The target is an ArsR family transcriptional regulator from the Rhizobium/Agrobacterium group.

Target sequence: MLARTRTRNKILLVIAPTLFQCRKTLDAFGVHISRVGEIRSVTKALQLRGWTPGTPFIAADREQWFATAAGRELSLALDALMLDGRVRVASQTELDELSKPELLDVR

Starting minibinder sequence: SKPQEAIIEEQRSIIDELEEILASVKSPAEAKIFDLAILDSVGDVEGVLKNQPLEKSPELESLKQRLGKIKQVYIDMRSGKGSIADNIAKLRQ

This is the structural model for those sequences.
């Protein structure tokens, strides 16, 4: 395996308790087609394990998650993981970059 | 200890959602977005359909067939086998 000389692509999580809500959230943020490989959906707390500490996420309409026990459990787990620094809310700069085509590396 | 029809309806709802999410996929890379959630939901449904003492019924067999089709379509979409449109059409057969 050849070692790479440049930073590996980051992963951003789309978090919601159902696949429909993940899809809806993804559509609302307007992710550019060249960026979809950088996105992963998460619907349960157990799926939040194993990511590099500080992995950014987006989530929308979290108040709607409380309609089910599973959604409430996901919300509580997400808050705990944010406090521990395991995940963090994506910055506005990161969100803006997702709407733009991936720039080619000039090296 | 739920009645069998309630268990079946819960699984049907999950299967409906899986079919609709797969029908929304526009590229193999986009299918990858949903890997963890799709595999988790498929695993949950498989566990119920295999491990619960459910009596045979046309409804149960239909769910098993739909789940098998979902799995194959997801694999094909993820690997880039066939066009996305052709794979979505398989879900509706």
């Amino acid at each position: 395996m050849l070692a790479r000389t440049r930073t590996r692509n980051k992963i951003l999580l789309v978090i919601a308790p159902t696949l429909f809500q993940c899809r809806k959230t993804l559509d609302a943020f307007g992710v550019h087609i060249s960026r979809v490989g950088e996105i992963r959906s998460v619907t349960k707390a157990l799926q939040l394990r194993g990511w590099t500490p500080g992995t950014p996420f987006i989530a929308a309409d979290r108040e709607q998650w409380f309609a089910t026990a599973a959604g409430r459990e996901l919300s509580l787990a997400l808050d705990a993981l944010m406090l521990d620094g395991r995940v963090r809310v994506a910055s506005q700069t990161e969100l803006d970059e997702l709407s733009k085509p991936e720039l080619l590396d000039v090296r | 200890s739920k009645p069998q029809e309630a268990i079946i309806e819960e699984q049907r709802s999950i299967i409906d959602e899986l079919e609709e999410i797969l029908a929304s996929v526009k590229s193999p890379a986009e299918a990858k977005i949903f890997d963890l959630a799709i595999l988790d939901s498929v695993g949950d449904v498989e566990g119920v359909l295999k491990n619960q003492p459910l009596e045979k019924s046309p409804e149960l067999e239909s769910l098993k067939q739909r789940l098998g089709k979902i799995k194959q379509v997801y694999i094909d979409m993820r690997s880039g086998k066939g066009s996305i449109a052709d794979n979505i059409a398989k879900l509706r057969q």

All structures and effects described here are predictions from a structural model, plausible but untested by experiment.

If the binder carries Ala37→Ser, is it predicted to bind the target more strongly?

No, it is predicted to bind more weakly. Ala37, in the binder's second helix, rests against the target's Leu19, and with serine there the model finds no reliable placement for the binder. A hydroxyl is probably unwelcome beside leucine, which cannot replace its hydrogen bonds to water. The starting sequence remains the working design.

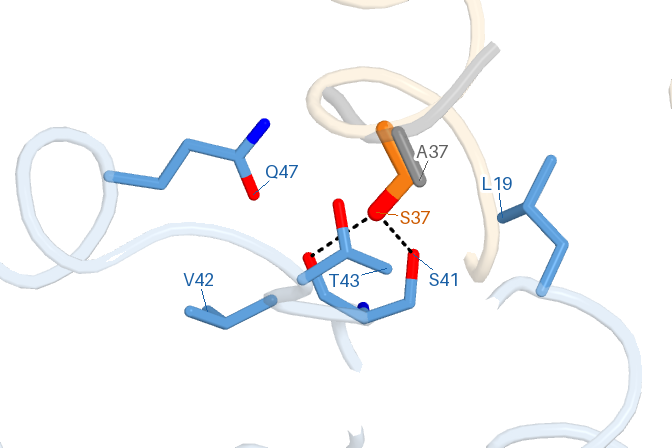
Binder Ala37→Ser near target Leu19, Ser41 and Thr43, with the old side chain in gray, the new one in orange and target residues in blue. Here and below, any dashes link polar atoms that lie close in one sampled model; the text follows the consensus of the predictions, so the two can differ.

Is predicted binding lower or higher after Ile33→Glu and Asp40→Glu?

Much lower. Binder Ile33 nestles among target Leu26, Val36, Ile39 and Arg40 while its backbone hydrogen-bonds to target Ser41, and binder Asp40 forms a salt bridge with target Lys44. The variant has no dependable bound arrangement. Burying a charge in that largely hydrophobic patch looks costly, though the longer acid at position 40 may contribute.

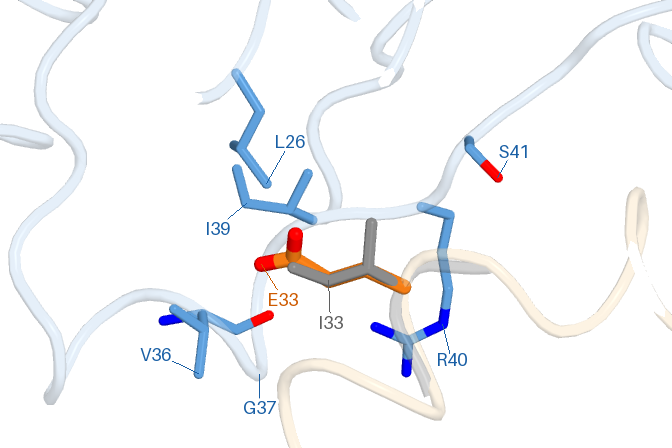
Binder Ile33→Glu, overlaid on the working design's pose, among target Leu26, Val36, Ile39 and Arg40.

What is the expected consequence of Ser24→Lys with Ser41→Thr?

Greatly reduced binding. Binder Ser24, in the first helix, only grazes target Arg23, and the binder's own Ser41 has no lasting contact with the target. The model cannot place the variant with confidence. Lysine might repel Arg23, and branched threonine might strain the second helix, but such sparse contacts do not explain so large a loss.

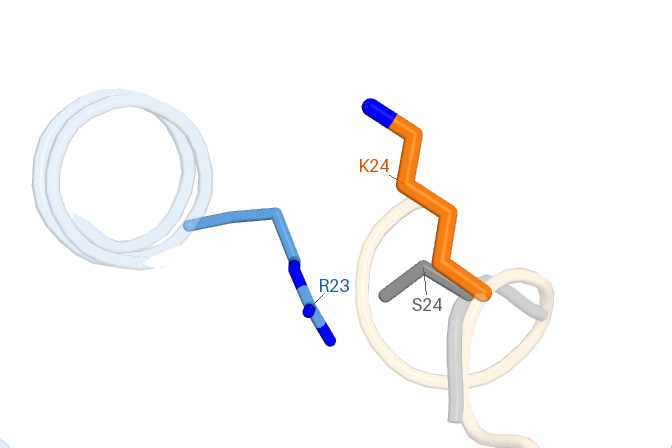
Binder Ser24→Lys beside target Arg23, overlaid on the working design's pose.

Would Ser24→Asp and Leu36→Ser strengthen binding in the model?

No, they would weaken it sharply. Binder Leu36 lies against target Trp51, and Ser24 sits at the fringe of target Arg23. No convincing complex emerges after the swaps. Small, polar serine is probably a poor partner for the tryptophan ring, and any attraction between aspartate and Arg23 fails to rescue the pair.

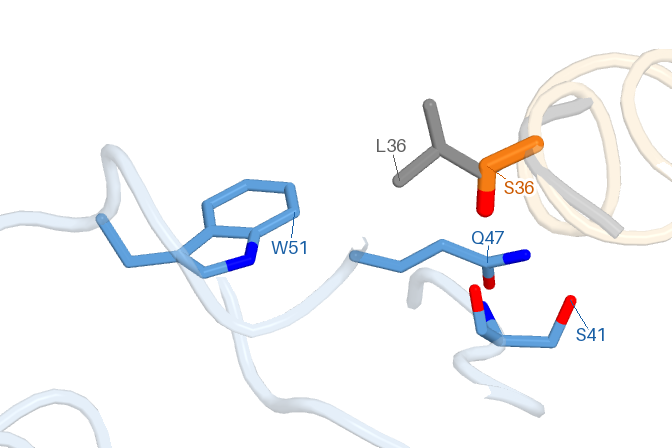
Binder Leu36→Ser near target Gln47 and Trp51, superimposed on the working design's pose.

Does modelled binding fall or rise with Ile33→His and Phe34→Ala?

It falls steeply. Binder Ile33 fills the patch around target Leu26 and Ile39, while its neighbour Phe34 touches target Leu19, Arg23 and Ser41. The variant's position on the target is uncertain. Histidine adds polarity and alanine removes a ring, so together they plausibly strip away much of the interface's hydrophobic centre.

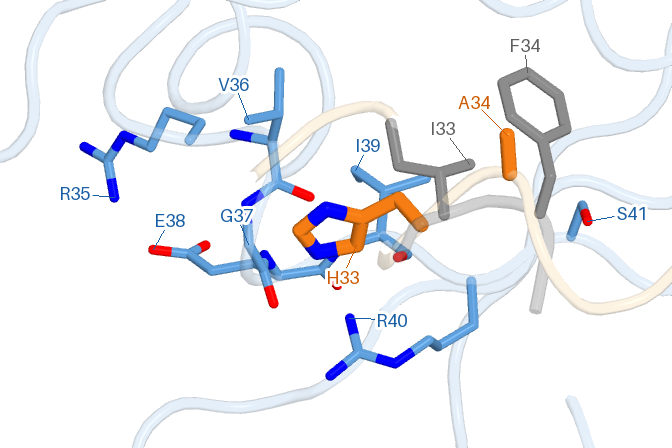
Binder Ile33→His and Phe34→Ala, overlaid on the working design's pose, with target Val36, Ile39, Arg40 and Ser41.

What does Glu30→Asp mean for predicted binding?

A large reduction. Glu30, in the binder's second helix, makes a salt bridge with target Arg23, and with aspartate the binder no longer docks reliably. The charge is unchanged, but the side chain is one carbon shorter, which suggests that reach matters here. Aspartate's lower preference for helices could add to the cost.

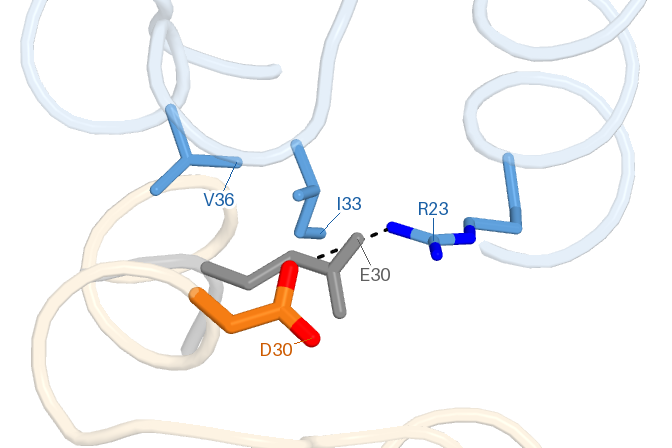
Binder Glu30→Asp with the target's Arg23, Ile33 and Val36.

If the binder carries Phe34→Tyr, is its grip expected to tighten?

No, it is expected to loosen. Phenylalanine contacts target Leu19, Arg23 and Ser41, whereas tyrosine retains only Leu19. The added hydroxyl may need room or a hydrogen-bond partner that this setting does not provide, shifting the ring away from its other neighbours.

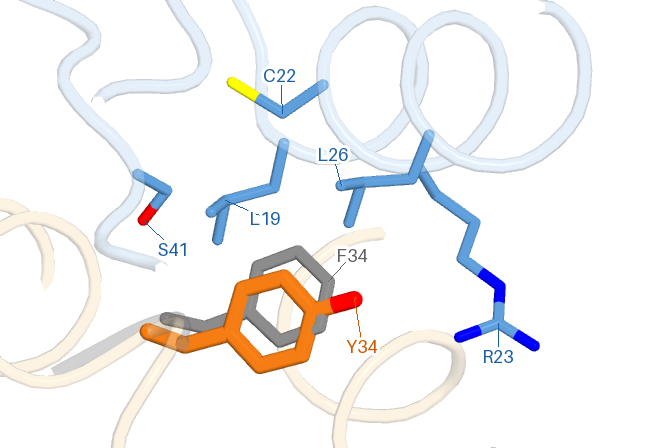
Binder Phe34→Tyr among target Leu19, Cys22, Arg23 and Ser41.

Is computed binding lower or higher after Glu17→Val and Lys26→Gln?

Far lower. Glu17, in the binder's first helix, leans on target Leu19 and hydrogen-bonds to the backbone of target Leu19 and Phe20. Lys26, in a binder loop, lies near the similarly charged target Arg23. The variant yields no trustworthy placement. Valine's side chain cannot make those hydrogen bonds, a loss that may outweigh any relief from removing the lysine's charge.

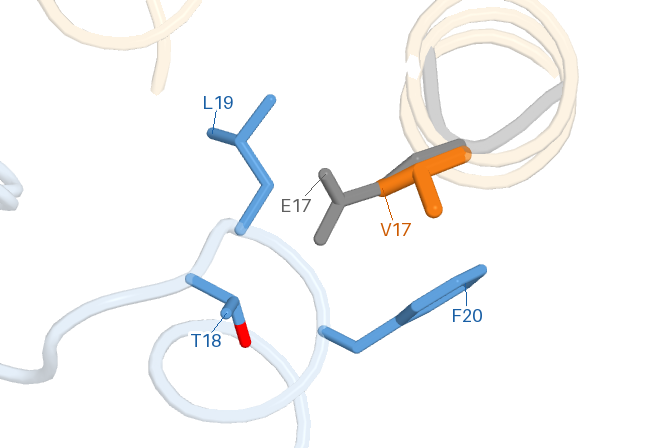
Binder Glu17→Val by target Thr18, Leu19 and Phe20, superimposed on the working design's pose.

How do Ser24→Asp and Asp44→Arg affect predicted binding?

They reduce it greatly. Binder Asp44 forms a salt bridge with target Lys44, while Ser24 hardly meets the target, and after the swaps the bound arrangement is unresolved. Arginine would turn the attraction to Lys44 into repulsion. That is a reasonable explanation, though Asp24 has not been tried alone and may share the blame.

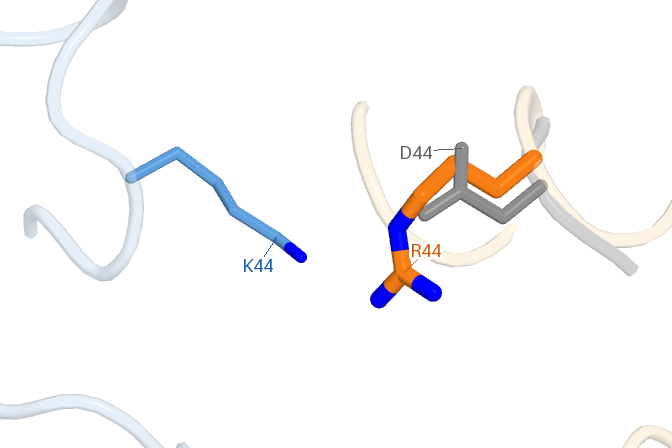
Binder Asp44→Arg with target Lys44.

Would Ala37→Tyr make modelled binding stronger?

No, it would become much weaker. Alanine's methyl group fits against target Leu19, but with tyrosine the model cannot settle on a complex. The ring is probably too large for the space. Taken with the serine result, this suggests that binder position 37 suits something compact and nonpolar.

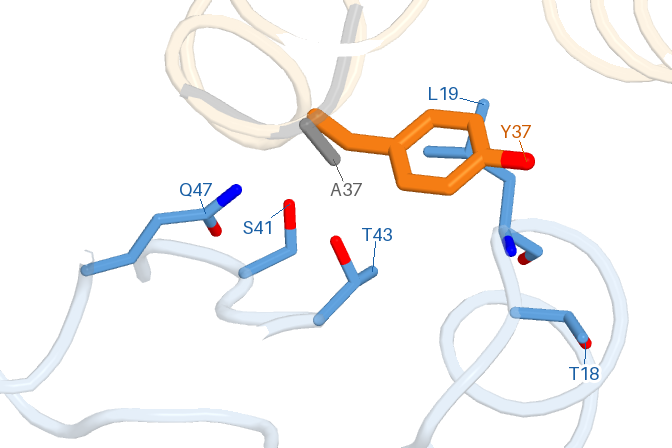
Binder Ala37→Tyr, overlaid on the working design's pose, near target Leu19, Ser41, Thr43 and Gln47.

Is predicted binding lower or higher after Phe34→Trp?

Higher. Tryptophan keeps phenylalanine's contacts with target Leu19, Arg23 and Ser41 and also reaches target Cys22. Elsewhere, binder Leu18 now meets target Leu19, binder Lys26 no longer sits close to the like charge of Arg23, and binder Ile33 gives up its contact with target Arg40. The broader ring appears to cover this surface more fully. The Trp34 variant becomes the working design.

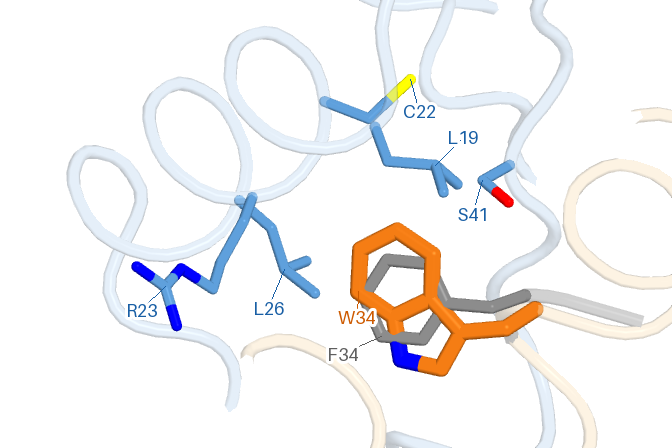
Binder Phe34→Trp among target Leu19, Cys22, Arg23 and Ser41.

What is the computed effect of Ile33→Tyr?

Greatly reduced binding. In the working design, binder Ile33 presses against target Leu26 and Ile39, with its backbone hydrogen-bonded to target Ser41. Tyrosine leaves the binder without a well-defined placement. Its long, rigid ring probably overfills the patch and could push the backbone away from Ser41, so extra bulk that suits position 34 need not suit its neighbour.

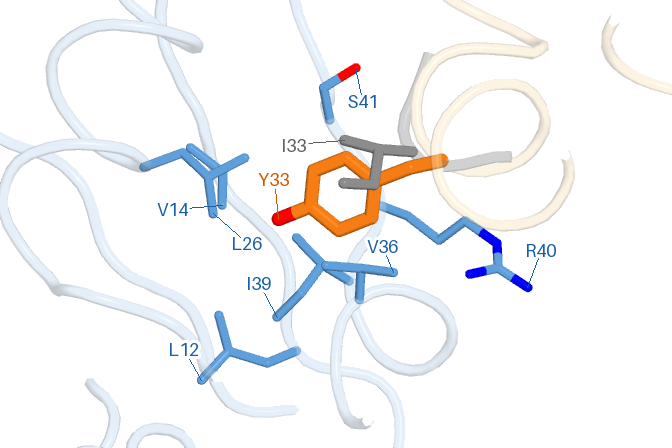
Binder Ile33→Tyr, superimposed on the working design's pose, with target Leu26, Val36, Ile39 and Ser41.

If the binder carries Ser24→Gln and Trp34→Val, does predicted binding improve?

No, it drops sharply. Binder Trp34 spans target Leu19, Cys22, Arg23 and Ser41, while Ser24 just brushes Arg23. The model offers no reliable complex for the variant. Valine is likely too small to cover what tryptophan does and is less comfortable in a helix, although the glutamine's effect cannot be separated out.

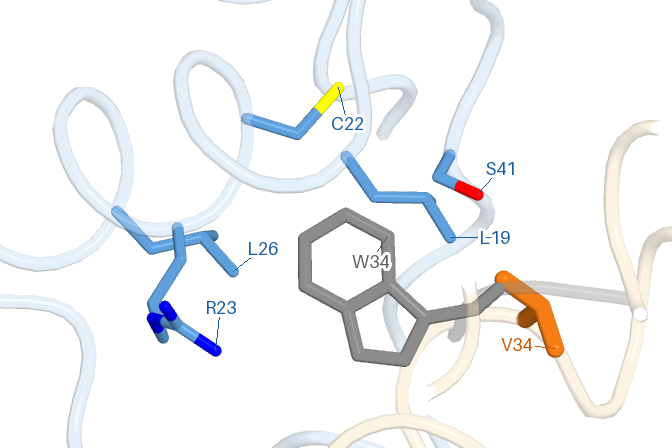
Binder Trp34→Val with target Leu19, Cys22, Arg23 and Ser41.

Is binding expected to be weaker or stronger with Ile33→Met and Leu36→Phe?

Much weaker. Methionine preserves the contacts with target Leu26 and Ile39 and the backbone bonds to target Ser41, and it adds target Val36. Binder Leu36 rests on target Gln47 and Trp51 and makes a backbone hydrogen bond to Gln47, but phenylalanine merely skims Gln47. Binder Glu20 also shifts from target Phe20 to Arg23. The losses point toward position 36, though neither swap is tested alone.

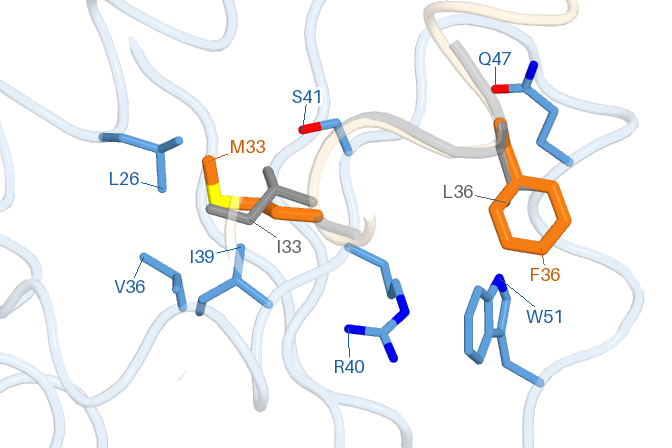
Binder Ile33→Met and Leu36→Phe with target Leu26, Val36, Ile39, Gln47 and Trp51.

What is the predicted consequence of Trp34→Tyr with Ala37→Pro?

Enhanced binding. Tyrosine keeps only target Leu19 among tryptophan's partners, but proline extends alanine's contact with Leu19 to target Ser41 and Thr43. Binder Ile21 gains target Phe20, while binder Leu18 loses Leu19.

The earlier Phe34→Tyr variant, which fares worse than the start, differs from this one only at position 37, so proline earns the credit in this setting. Proline often disrupts helices, yet here its compact ring seems to fit the target well. Both swaps enter the working design.

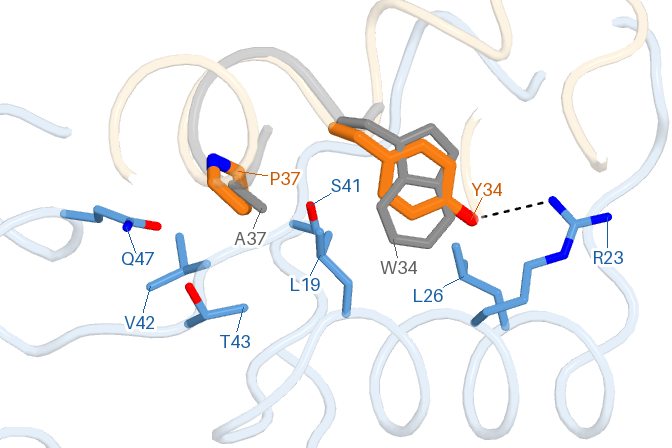
Binder Trp34→Tyr and Ala37→Pro with target Leu19, Arg23, Ser41 and Thr43.

Would Glu17→Pro and Ile21→Asp strengthen computed binding?

No, they would weaken it greatly. Binder Glu17 and Ile21 both lie against target Leu19 and Phe20, and Glu17 also hydrogen-bonds to their backbone. The variant cannot be positioned with confidence. Proline lacks the carboxylate and may distort the first helix, while aspartate brings a charge to a hydrophobic surface. Either could account for the decline.

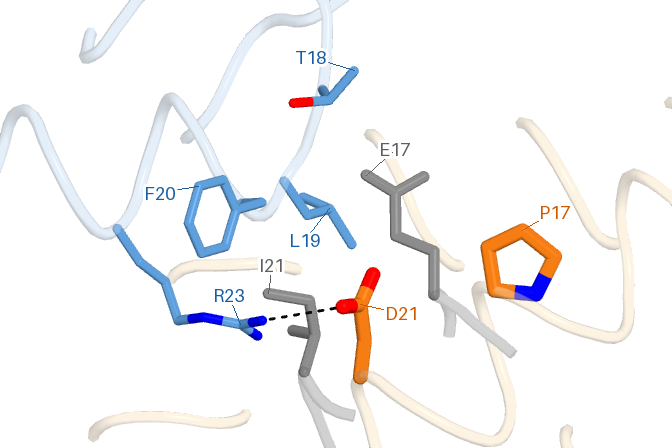
Binder Glu17→Pro and Ile21→Asp near target Thr18, Leu19, Phe20 and Arg23.

Is modelled binding lower or higher after Ile33→Asp and Ile70→Val?

Far lower. Binder Ile33 sits against target Leu26 and Ile39, whereas Ile70, in the third helix, makes no consistent contact with the target. No credible docking results. As with glutamate earlier, an acid in the hydrophobic patch is the likelier cause, though Val70 could affect the binder's own fold.

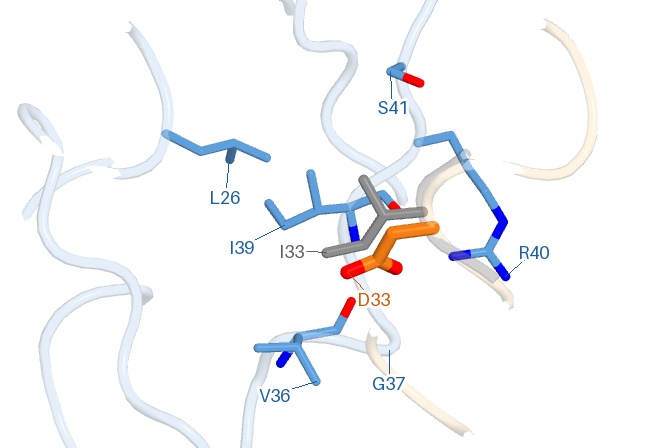
Binder Ile33→Asp, overlaid on the working design's pose, among target Leu26, Val36, Ile39 and Ser41.

What does Ile21→Met do to predicted binding?

It reduces it greatly. Binder Ile21 touches target Leu19 and Phe20, and methionine keeps Leu19 but trades Phe20 for Arg23. Binder Glu17 and Glu20 lose Phe20 as well, although binder Tyr34 gains target Ser41. The shorter, branched isoleucine seems to help seat the first helix against Phe20, and it stays.

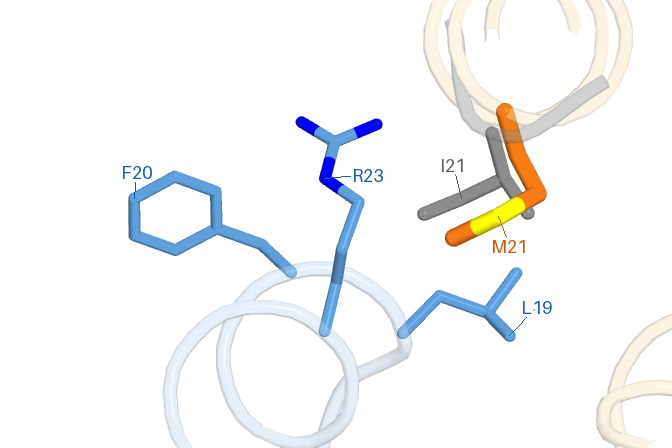
Binder Ile21→Met with target Leu19, Phe20 and Arg23.

Which design comes out best overall?

It is the starting binder with Phe34→Tyr and Ala37→Pro. It is predicted to bind far better than the start, with moderate confidence in the modelled interface.

Final sequence: SKPQEAIIEEQRSIIDELEEILASVKSPAEAKIYDLPILDSVGDVEGVLKNQPLEKSPELESLKQRLGKIKQVYIDMRSGKGSIADNIAKLRQ

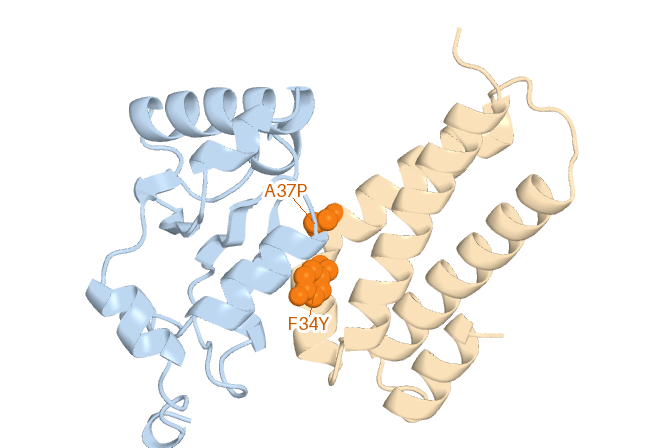
The whole final complex, with the target in pale blue, the binder in pale orange and the changed side chains, Tyr34 and Pro37, as orange spheres.

What does this target want from a binder?

The predictions favor a closely fitted hydrophobic centre on the binder's second helix. That means isoleucine at 33 against target Leu26 and Ile39, with its backbone bonded to target Ser41, and leucine at 36 against target Gln47 and Trp51. Facing target Leu19, they favor an aromatic ring at 34 and a compact nonpolar residue at 37. Tryptophan is the best ring tried alongside Ala37, but tyrosine paired with Pro37 does better still.

Around that centre, they favor binder Glu17 and Ile21 against target Leu19 and Phe20, a full-length glutamate at 30 for target Arg23, and aspartates at 40 and 44 for target Lys44. Support for positions 17, 36, 40 and 44 rests on contacts and paired swaps.

Single swaps argue against serine or tyrosine at 37, tyrosine at 33, aspartate at 30 and methionine at 21. Paired swaps suggest, less firmly, avoiding charged or polar residues at 33, small ones at 34 and a positive charge facing target Lys44.